The starting design is an antibody Fv set against 6-carboxy-5,6,7,8-tetrahydropterin synthase from an unclassified Gemmatimonadota bacterium.

Target, possibly one domain of the enzyme: MGYLTRVVEFTATHRFPDQPEFAGATKDHSHRYRCLVTIKGAFDPARRGVMSLKAFDALLEREIVARFDGRHINEDIAAFAAGSWLATGEALAVYVWDRIVAAGLPQGVALHGVRIEESPHLYSEYYGER

Starting design: VH: QVQLQQSGPELVRPGASVKMSCKASGYTFTDYFMHWVKQRPGQALEWIGMISTYNGIATLNQKFRGKATLNVDKSSNTAYMQLSSLTSEDSAVYYCARIDTPHSYWGQGTTLTVSS VL: DIQMTQSPASLSASVGETVTITCRASENIDNRLTWYQQKQGKSPQLLVYNVKYLAEGVPSRFSGSGSGTQFSLKINSLQPEDFGGYFCQHRYSGRATFGGGTKLEVK

Structure prediction before any mutation:
Amino acid sequence: MGYLTRVVEFTATHRFPDQPEFAGATKDHSHRYRCLVTIKGAFDPARRGVMSLKAFDALLEREIVARFDGRHINEDIAAFAAGSWLATGEALAVYVWDRIVAAGLPQGVALHGVRIEESPHLYSEYYGER
Amino acid sequence: QVQLQQSGPELVRPGASVKMSCKASGYTFTDYFMHWVKQRPGQALEWIGMISTYNGIATLNQKFRGKATLNVDKSSNTAYMQLSSLTSEDSAVYYCARIDTPHSYWGQGTTLTVSS
Amino acid sequence: DIQMTQSPASLSASVGETVTITCRASENIDNRLTWYQQKQGKSPQLLVYNVKYLAEGVPSRFSGSGSGTQFSLKINSLQPEDFGGYFCQHRYSGRATFGGGTKLEVK
């Protein structure tokens, strides 16, 4: 059983609702996000890793980077519209998890975790528990 | 291939209501907003509103409050717009559109004619 | 609501000329400005997004510029296929408002 983590980065803009608990974050602001995706599965040290890195990179580019990079999360992504999900690191991690699961991984490969880093001192993780 | 297929032309009397549809295919319906746009002959595009296909919550141009109602049916990948209390001012082509970047996709338009 | 003022409303030009269409937002919309082209009897087509990026298949004679509240679409060396309608649009603050449009006609 091997664990393989790939990191992608994107820049996106969001805001929180105009409520007291979100003071200081209710206007548009941007983050340089890092998204760390960890998969797990069998590997063969003589023959193969957990997954093709080319296939893994293509999956993450399509499902994460192309979705978020240069975007306003609240304006461009229906799941984060007003009255739906807040664009917190936790919600972004769940959203990314759901996209990867729906896109599908090779047989014998499972998604282990998603980590969203929105600043040097703040990250959120999701491991598939609901 | 992304496609937005709109319902056919409508001829209705003043004071009636009409409901038009926009069936989406070729993409994940709940990922994108669906927009509705009015255009009278030779005139500008007029944004009616949009609906989150994820949660069904609509945002309308103030001009269309009380006139337009937006809905979605996730199970059929279909967006709907109802126009009420029709007048001759409502005669136009109505588009549904997935307005996004780097691609936008538009339906073929539904022609509404309101005549007595 | 954010108003979009597009000018001119109509413009006559010859093949080979360079034209500029402008769009002003009543409030700062950052880079959330889009240009559409619409041929008579057709649905609008995405031309330029996020101020300056050309949509797929759009020739390099088109360029967009601006920021904040002031934006321009420039068409260098007009071709016969460039005549038609042009619309700016913002996609900001949960809304998507169009400018009044510009009819670009052959002189």

Heavy-chain residues carry H:, light-chain residues L:, and target residues no prefix; numbering is sequential along each chain. Every structure and binding effect here is computed, not measured.

H:F33 and CDR-H2 lie against the target's alanine-rich loop around A78. H:D31 pairs with the helical R67 and R99, CDR-H3 holds R71, and the light chain meets E75, D76 and D28. This design is the first lead.

## Round 1

Problem: H:T101 hydrogen-bonds to R71, while H:T53 and H:P102 graze A78 and R71, respectively. What do H:T53H, H:T101N and H:P102V do?

Solution: They are predicted to be strongly damaging. H:H53 finds no steady partner, and H:N101 and H:V102 merely rest against R71. Lost hydrogen bonds there, and at R67 and A78, are a likely cause.

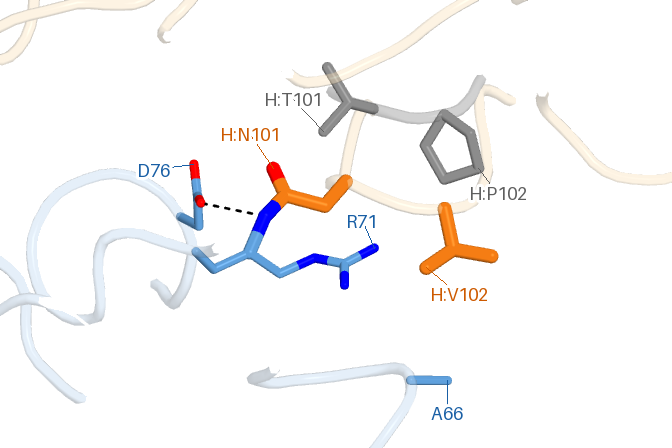
H:T101N and H:P102V near R71 and D76, with old side chains gray, new ones orange and target residues blue. In every panel, a dashed line is a polar contact in that particular model; the text counts only contacts that most of the models share.

## Round 2

Problem: H:D31 pairs with R67 and R99, H:Y54 covers A78, A79 and W85, and L:G94's backbone bonds to E75. How do H:D31Q, H:Y54Q and L:G94Y fare?

Solution: The set is computed to be highly unfavorable. No reliable binding arrangement emerges, so contacts cannot explain it, though glutamine lacks the charge that complemented both arginines.

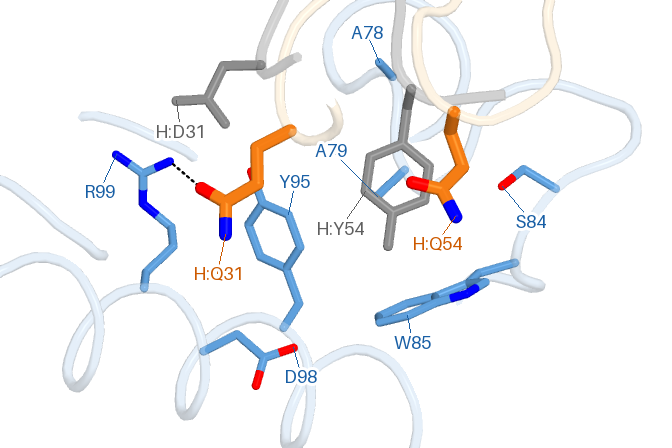
H:D31Q and H:Y54Q beside A78, W85 and R99.

## Round 3

Problem: H:D31 faces two arginines, H:Y54 covers the alanine loop, and H:T101 bonds to R71. What follows from H:D31R, H:Y54H and H:T101V?

Solution: A strongly damaging effect is predicted. The binder shifts: H:R31 pairs with D98, H:H54 meets S84, and H:V101's backbone bonds to R67. Repulsion from R67 and R99 may help displace it.

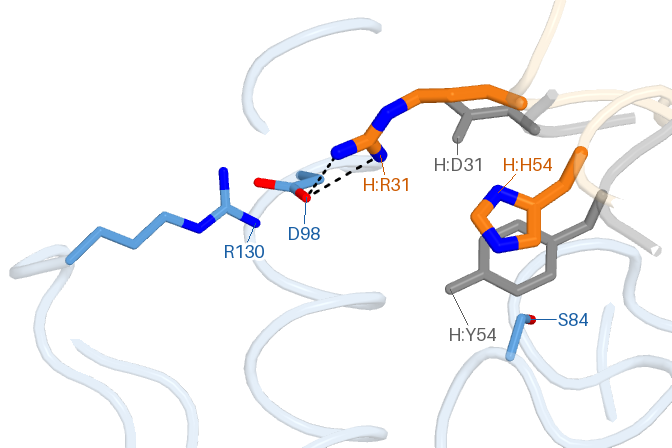
H:D31R and H:Y54H near S84 and D98, with the old binder overlaid on the new pose.

## Round 4

Problem: L:R32 touches E75 and pairs with D76, and L:Y92 hydrogen-bonds to D28. How do L:R32Y and L:Y92R compare?

Solution: They are computed to be very unfavorable. L:Y32 bonds to R15 and D28, while L:R92 only brushes R15 and E75. Removing a positive partner from the acidic E75–D76 pair may contribute.

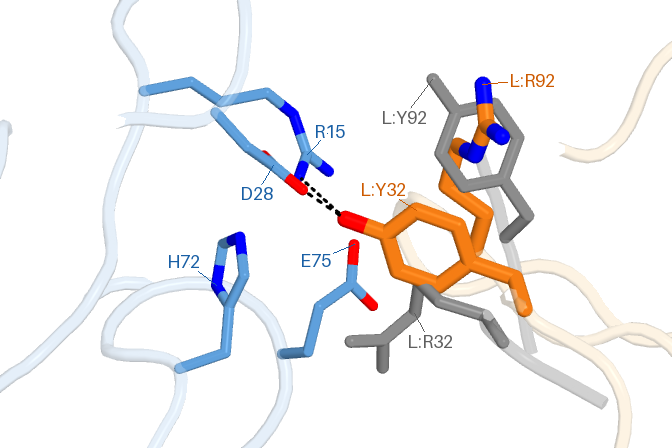
L:R32Y and L:Y92R near R15, D28 and E75, with the old binder overlaid on the new pose.

## Round 5

Problem: H:D31 pairs with R67 and R99, H:Y32 skims R67 and A78, and L:Y92 bonds to D28. What about H:D31E, H:Y32V and L:Y92R?

Solution: The combination is predicted to be severely damaging. The model cannot place the binder confidently, leaving the cause open. Keeping a negative charge at H:31 is not enough in this company.

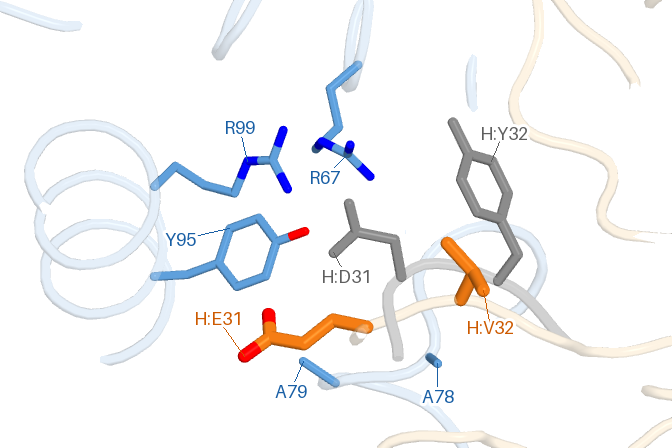
H:D31E and H:Y32V beside R67, A78 and R99.

## Round 6

Problem: H:S52 bonds to A78's backbone, H:Y54 covers A78, A79 and W85, and L:D30 sits near the like-charged D28. What comes of H:S52G, H:Y54F and L:D30R?

Solution: The result is computed to be strongly unfavorable. H:F54 preserves the packing, but L:R30 scarcely reaches D28. Glycine cannot supply serine's side-chain hydrogen bond, a plausible cost. The starting design remains the current lead.

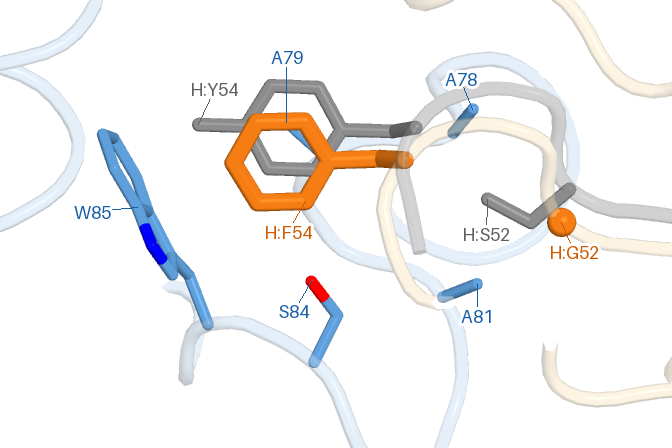
H:Y54F and H:S52G beside A78, A79 and W85.

## Round 7

Problem: H:F33 lies across E75 to A78 and A81, H:S52 bonds to A78, and H:Y54 covers A78, A79 and W85. How do H:F33L, H:S52N and H:Y54L perform?

Solution: They are predicted to be advantageous, and all three enter the current lead. H:L33 packs against A78 and A81, and H:L54 against A78 and A79. H:N52 bonds to S84 and the backbones of A78 and A82, while H:N55 gains backbone partners in A82 and G83. Smaller hydrophobic side chains may let the amides approach the loop's exposed backbone.

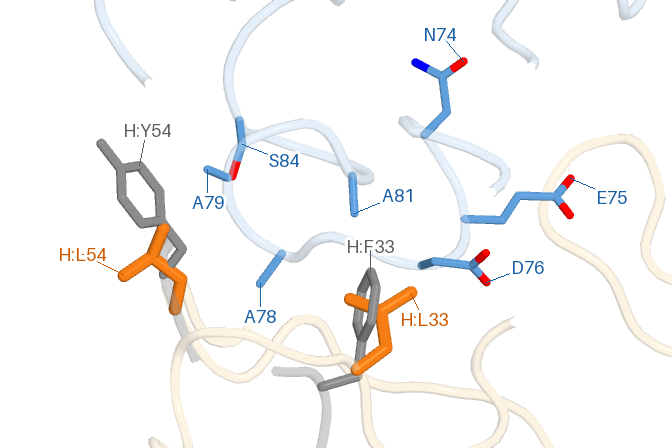
H:F33L and H:Y54L beside D76, A78, A79 and A81.

## Round 8

Problem: H:P102 grazes R71, L:R91 bonds to E75's backbone and pairs with D76, and L:A96 has no steady contact. What do H:P102R, L:R91S and L:A96S bring?

Solution: The trio is computed to be favorable and is carried forward. H:R102 bonds to D69's backbone and lies against G70. Neither serine holds the target, but H:T101 now bonds to D76, and H:Y32 meets R67. These contacts may outweigh the lost salt bridges.

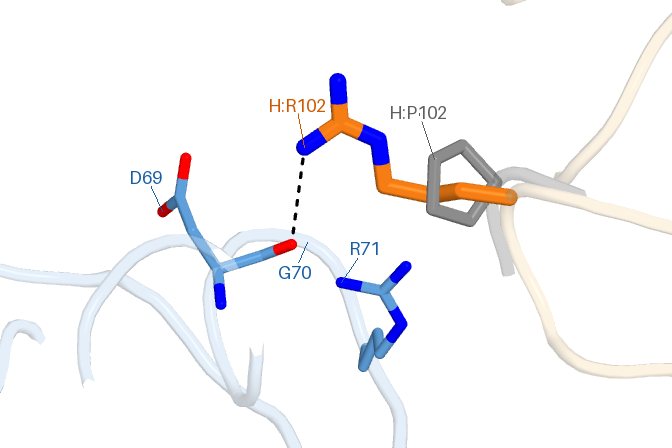
H:P102R beside D69, G70 and R71.

## Round 9

Problem: H:N52 bonds to A78, A82 and S84, H:L54 covers A78 and A79, and H:H103 brushes R71. What happens with H:N52T, H:L54G and H:H103W?

Solution: Predicted binding suffers severe damage. No dependable pose is found, so blaming the lost amide and leucine is only a guess.

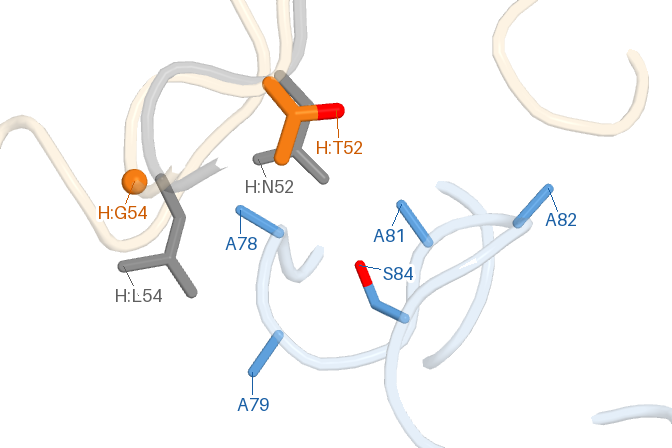
H:N52T and H:L54G near A78, A82 and S84.

## Round 10

Problem: H:N52 and H:L54 grip the alanine loop, and L:Y92 now bonds to and rests against R15. How do H:N52H, H:L54F and L:Y92F fare?

Solution: They are computed to be highly unfavorable. H:H52 keeps A78 and S84 but loses A82, H:F54 has no steady contact, and L:F92 touches R15 without a hydrogen bond. The rings may fit the loop poorly together, and the missing hydroxyl may add to the cost.

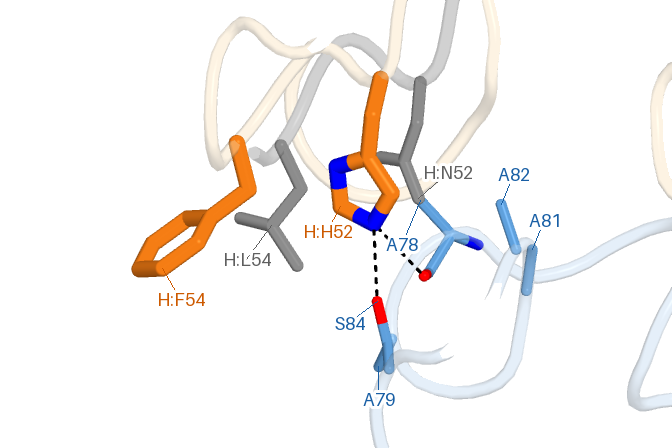
H:N52H and H:L54F near A78, A82 and S84.

## Round 11

Problem: L:R32 lies against H72 and E75, L:Y92 and L:S93 bond to R15, and L:S93's backbone bonds to E75. What do L:R32T, L:Y92I and L:S93L do?

Solution: This set is predicted to be strongly damaging. L:T32 loses contact, L:I92 only skims R15 and E75, and L:L93 keeps just its backbone bond. The shorter side chains at L:32 and L:92 probably lack the necessary reach.

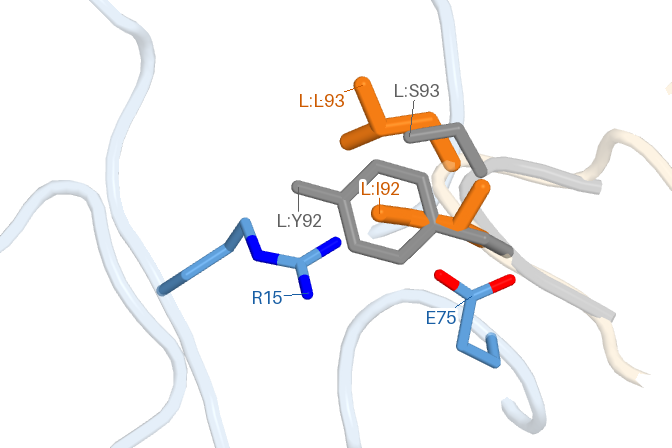
L:S93L and L:Y92I beside R15 and E75.

## Round 12

Problem: H:H103 brushes R71, and L:K52 has no steady target contact. What follows from H:H103T and L:K52Y?

Solution: The pair is predicted to be advantageous and joins the current lead. H:T103 still only brushes R71, and L:Y52 has no steady partner. H:R102 gains packing against R71, but contacts explain little here.

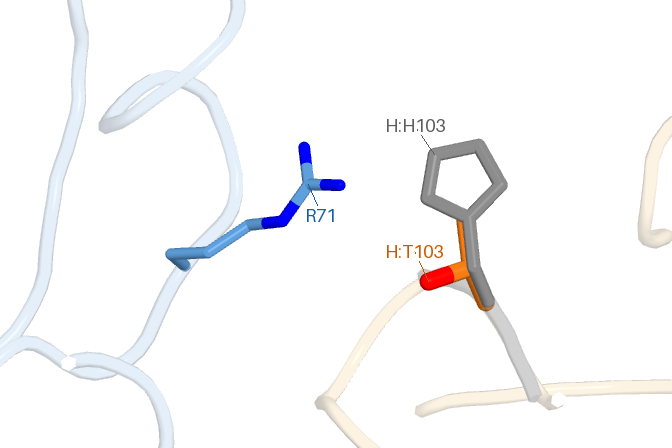
H:H103T beside R71.

## Round 13

Problem: H:L33 packs against A78 and A81, and H:T101 bonds to D76 through both backbone and side chain. How do H:L33I and H:T101M compare?

Solution: They are computed to be very unfavorable. H:I33 keeps both alanines. H:M101 touches R71 and H72 but retains only the backbone bond to D76, and H:D31 trades R99 for R67 as its salt-bridge partner. Losing threonine's hydroxyl may matter.

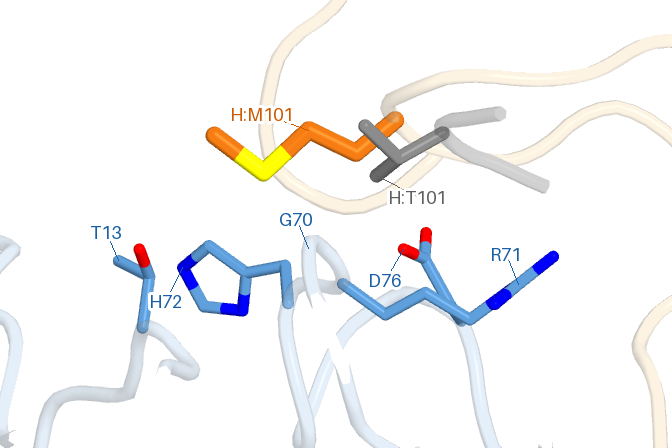
H:T101M near R71, H72 and D76.

## Round 14

Problem: H:G56 has no steady contact, H:R102 pairs with D69 and lies against G70 and R71, and L:S93 bonds to R15 and E75. What about H:G56D, H:R102M and L:S93G?

Solution: They are predicted to be tolerated, with little change, and the current lead stays. H:D56 finds no partner, H:M102 keeps G70, and L:G93 keeps the backbone bond to E75. Relief of repulsion from R71 may offset the lost bonds.

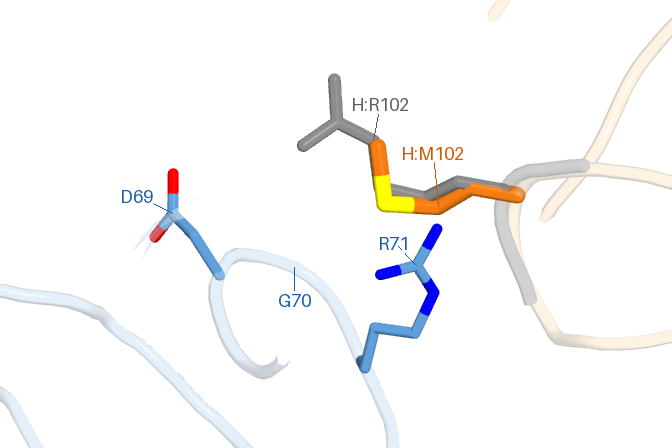
H:R102M beside D69, G70 and R71.

## Round 15

Problem: H:Y32 rests against R67, H:L33 covers A78 and A81, and L:G94's backbone bonds to E75. What comes of H:Y32L, H:L33G and L:G94S?

Solution: The computed effect is strongly unfavorable. L:S94 keeps its bond, but H:L32 moves to R71 and D76, H:G33 only grazes D76, and H:N52 loses A82. Stripping the side chain from H:33 probably loosens the hold on the alanine loop.

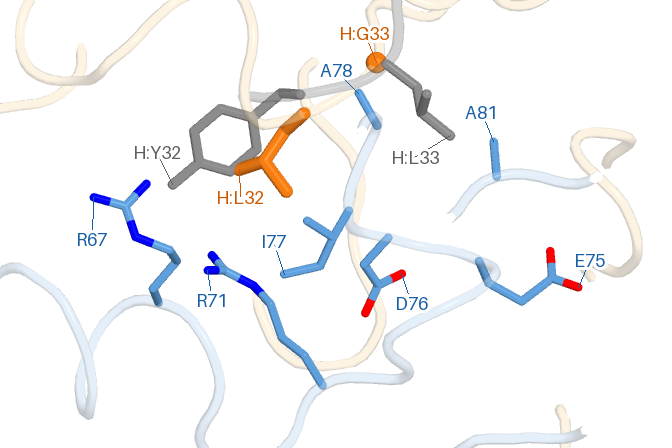
H:Y32L and H:L33G near R67, D76, A78 and A81.

## What the target asks of a binder

The best design comes from round 12 and is predicted to bind far better than the start, with a confidently modelled interface. It carries H:F33L, H:S52N, H:Y54L, H:P102R, H:H103T, L:K52Y, L:R91S and L:A96S.

Final design: VH: QVQLQQSGPELVRPGASVKMSCKASGYTFTDYLMHWVKQRPGQALEWIGMINTLNGIATLNQKFRGKATLNVDKSSNTAYMQLSSLTSEDSAVYYCARIDTRTSYWGQGTTLTVSS VL: DIQMTQSPASLSASVGETVTITCRASENIDNRLTWYQQKQGKSPQLLVYNVYYLAEGVPSRFSGSGSGTQFSLKINSLQPEDFGGYFCQHSYSGRSTFGGGTKLEVK

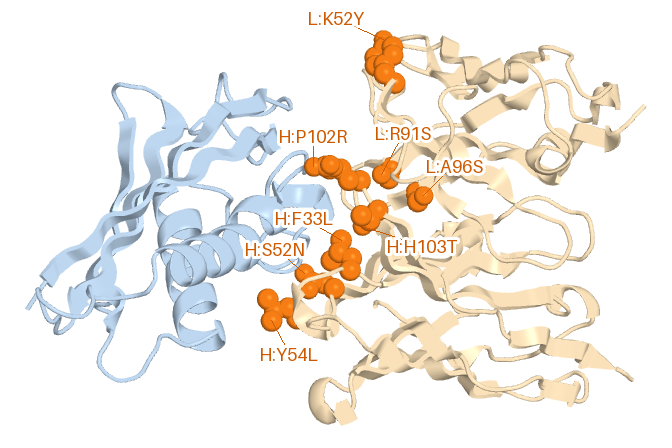
The whole final complex, with the target pale blue, the binder pale orange and side chains differing from the start as orange spheres.

Substitutions always came in groups, so individual preferences are inferences. At the A78–S84 loop, the predictions favor leucines at H:33 and H:54 to cover the alanines, and asparagines at H:52 and H:55 to bond to the backbone and S84. On the charged surface, they favor aspartate at H:31 facing R67 and R99, tyrosine at H:32 against R67, H:D100 paired with R71, and threonine's hydroxyl at H:101 for D76.

On the light chain, they favor the long L:R32 beside E75, L:Y92 bonded to R15, and backbone bonds from L:93 and L:94 to E75. The side chains at H:102 and L:93 appear more flexible in identity. The predictions argue against glycine at H:33, H:52 or H:54, and against replacing H:D31, H:Y32, H:T101, L:R32 or L:Y92, even with close chemical relatives.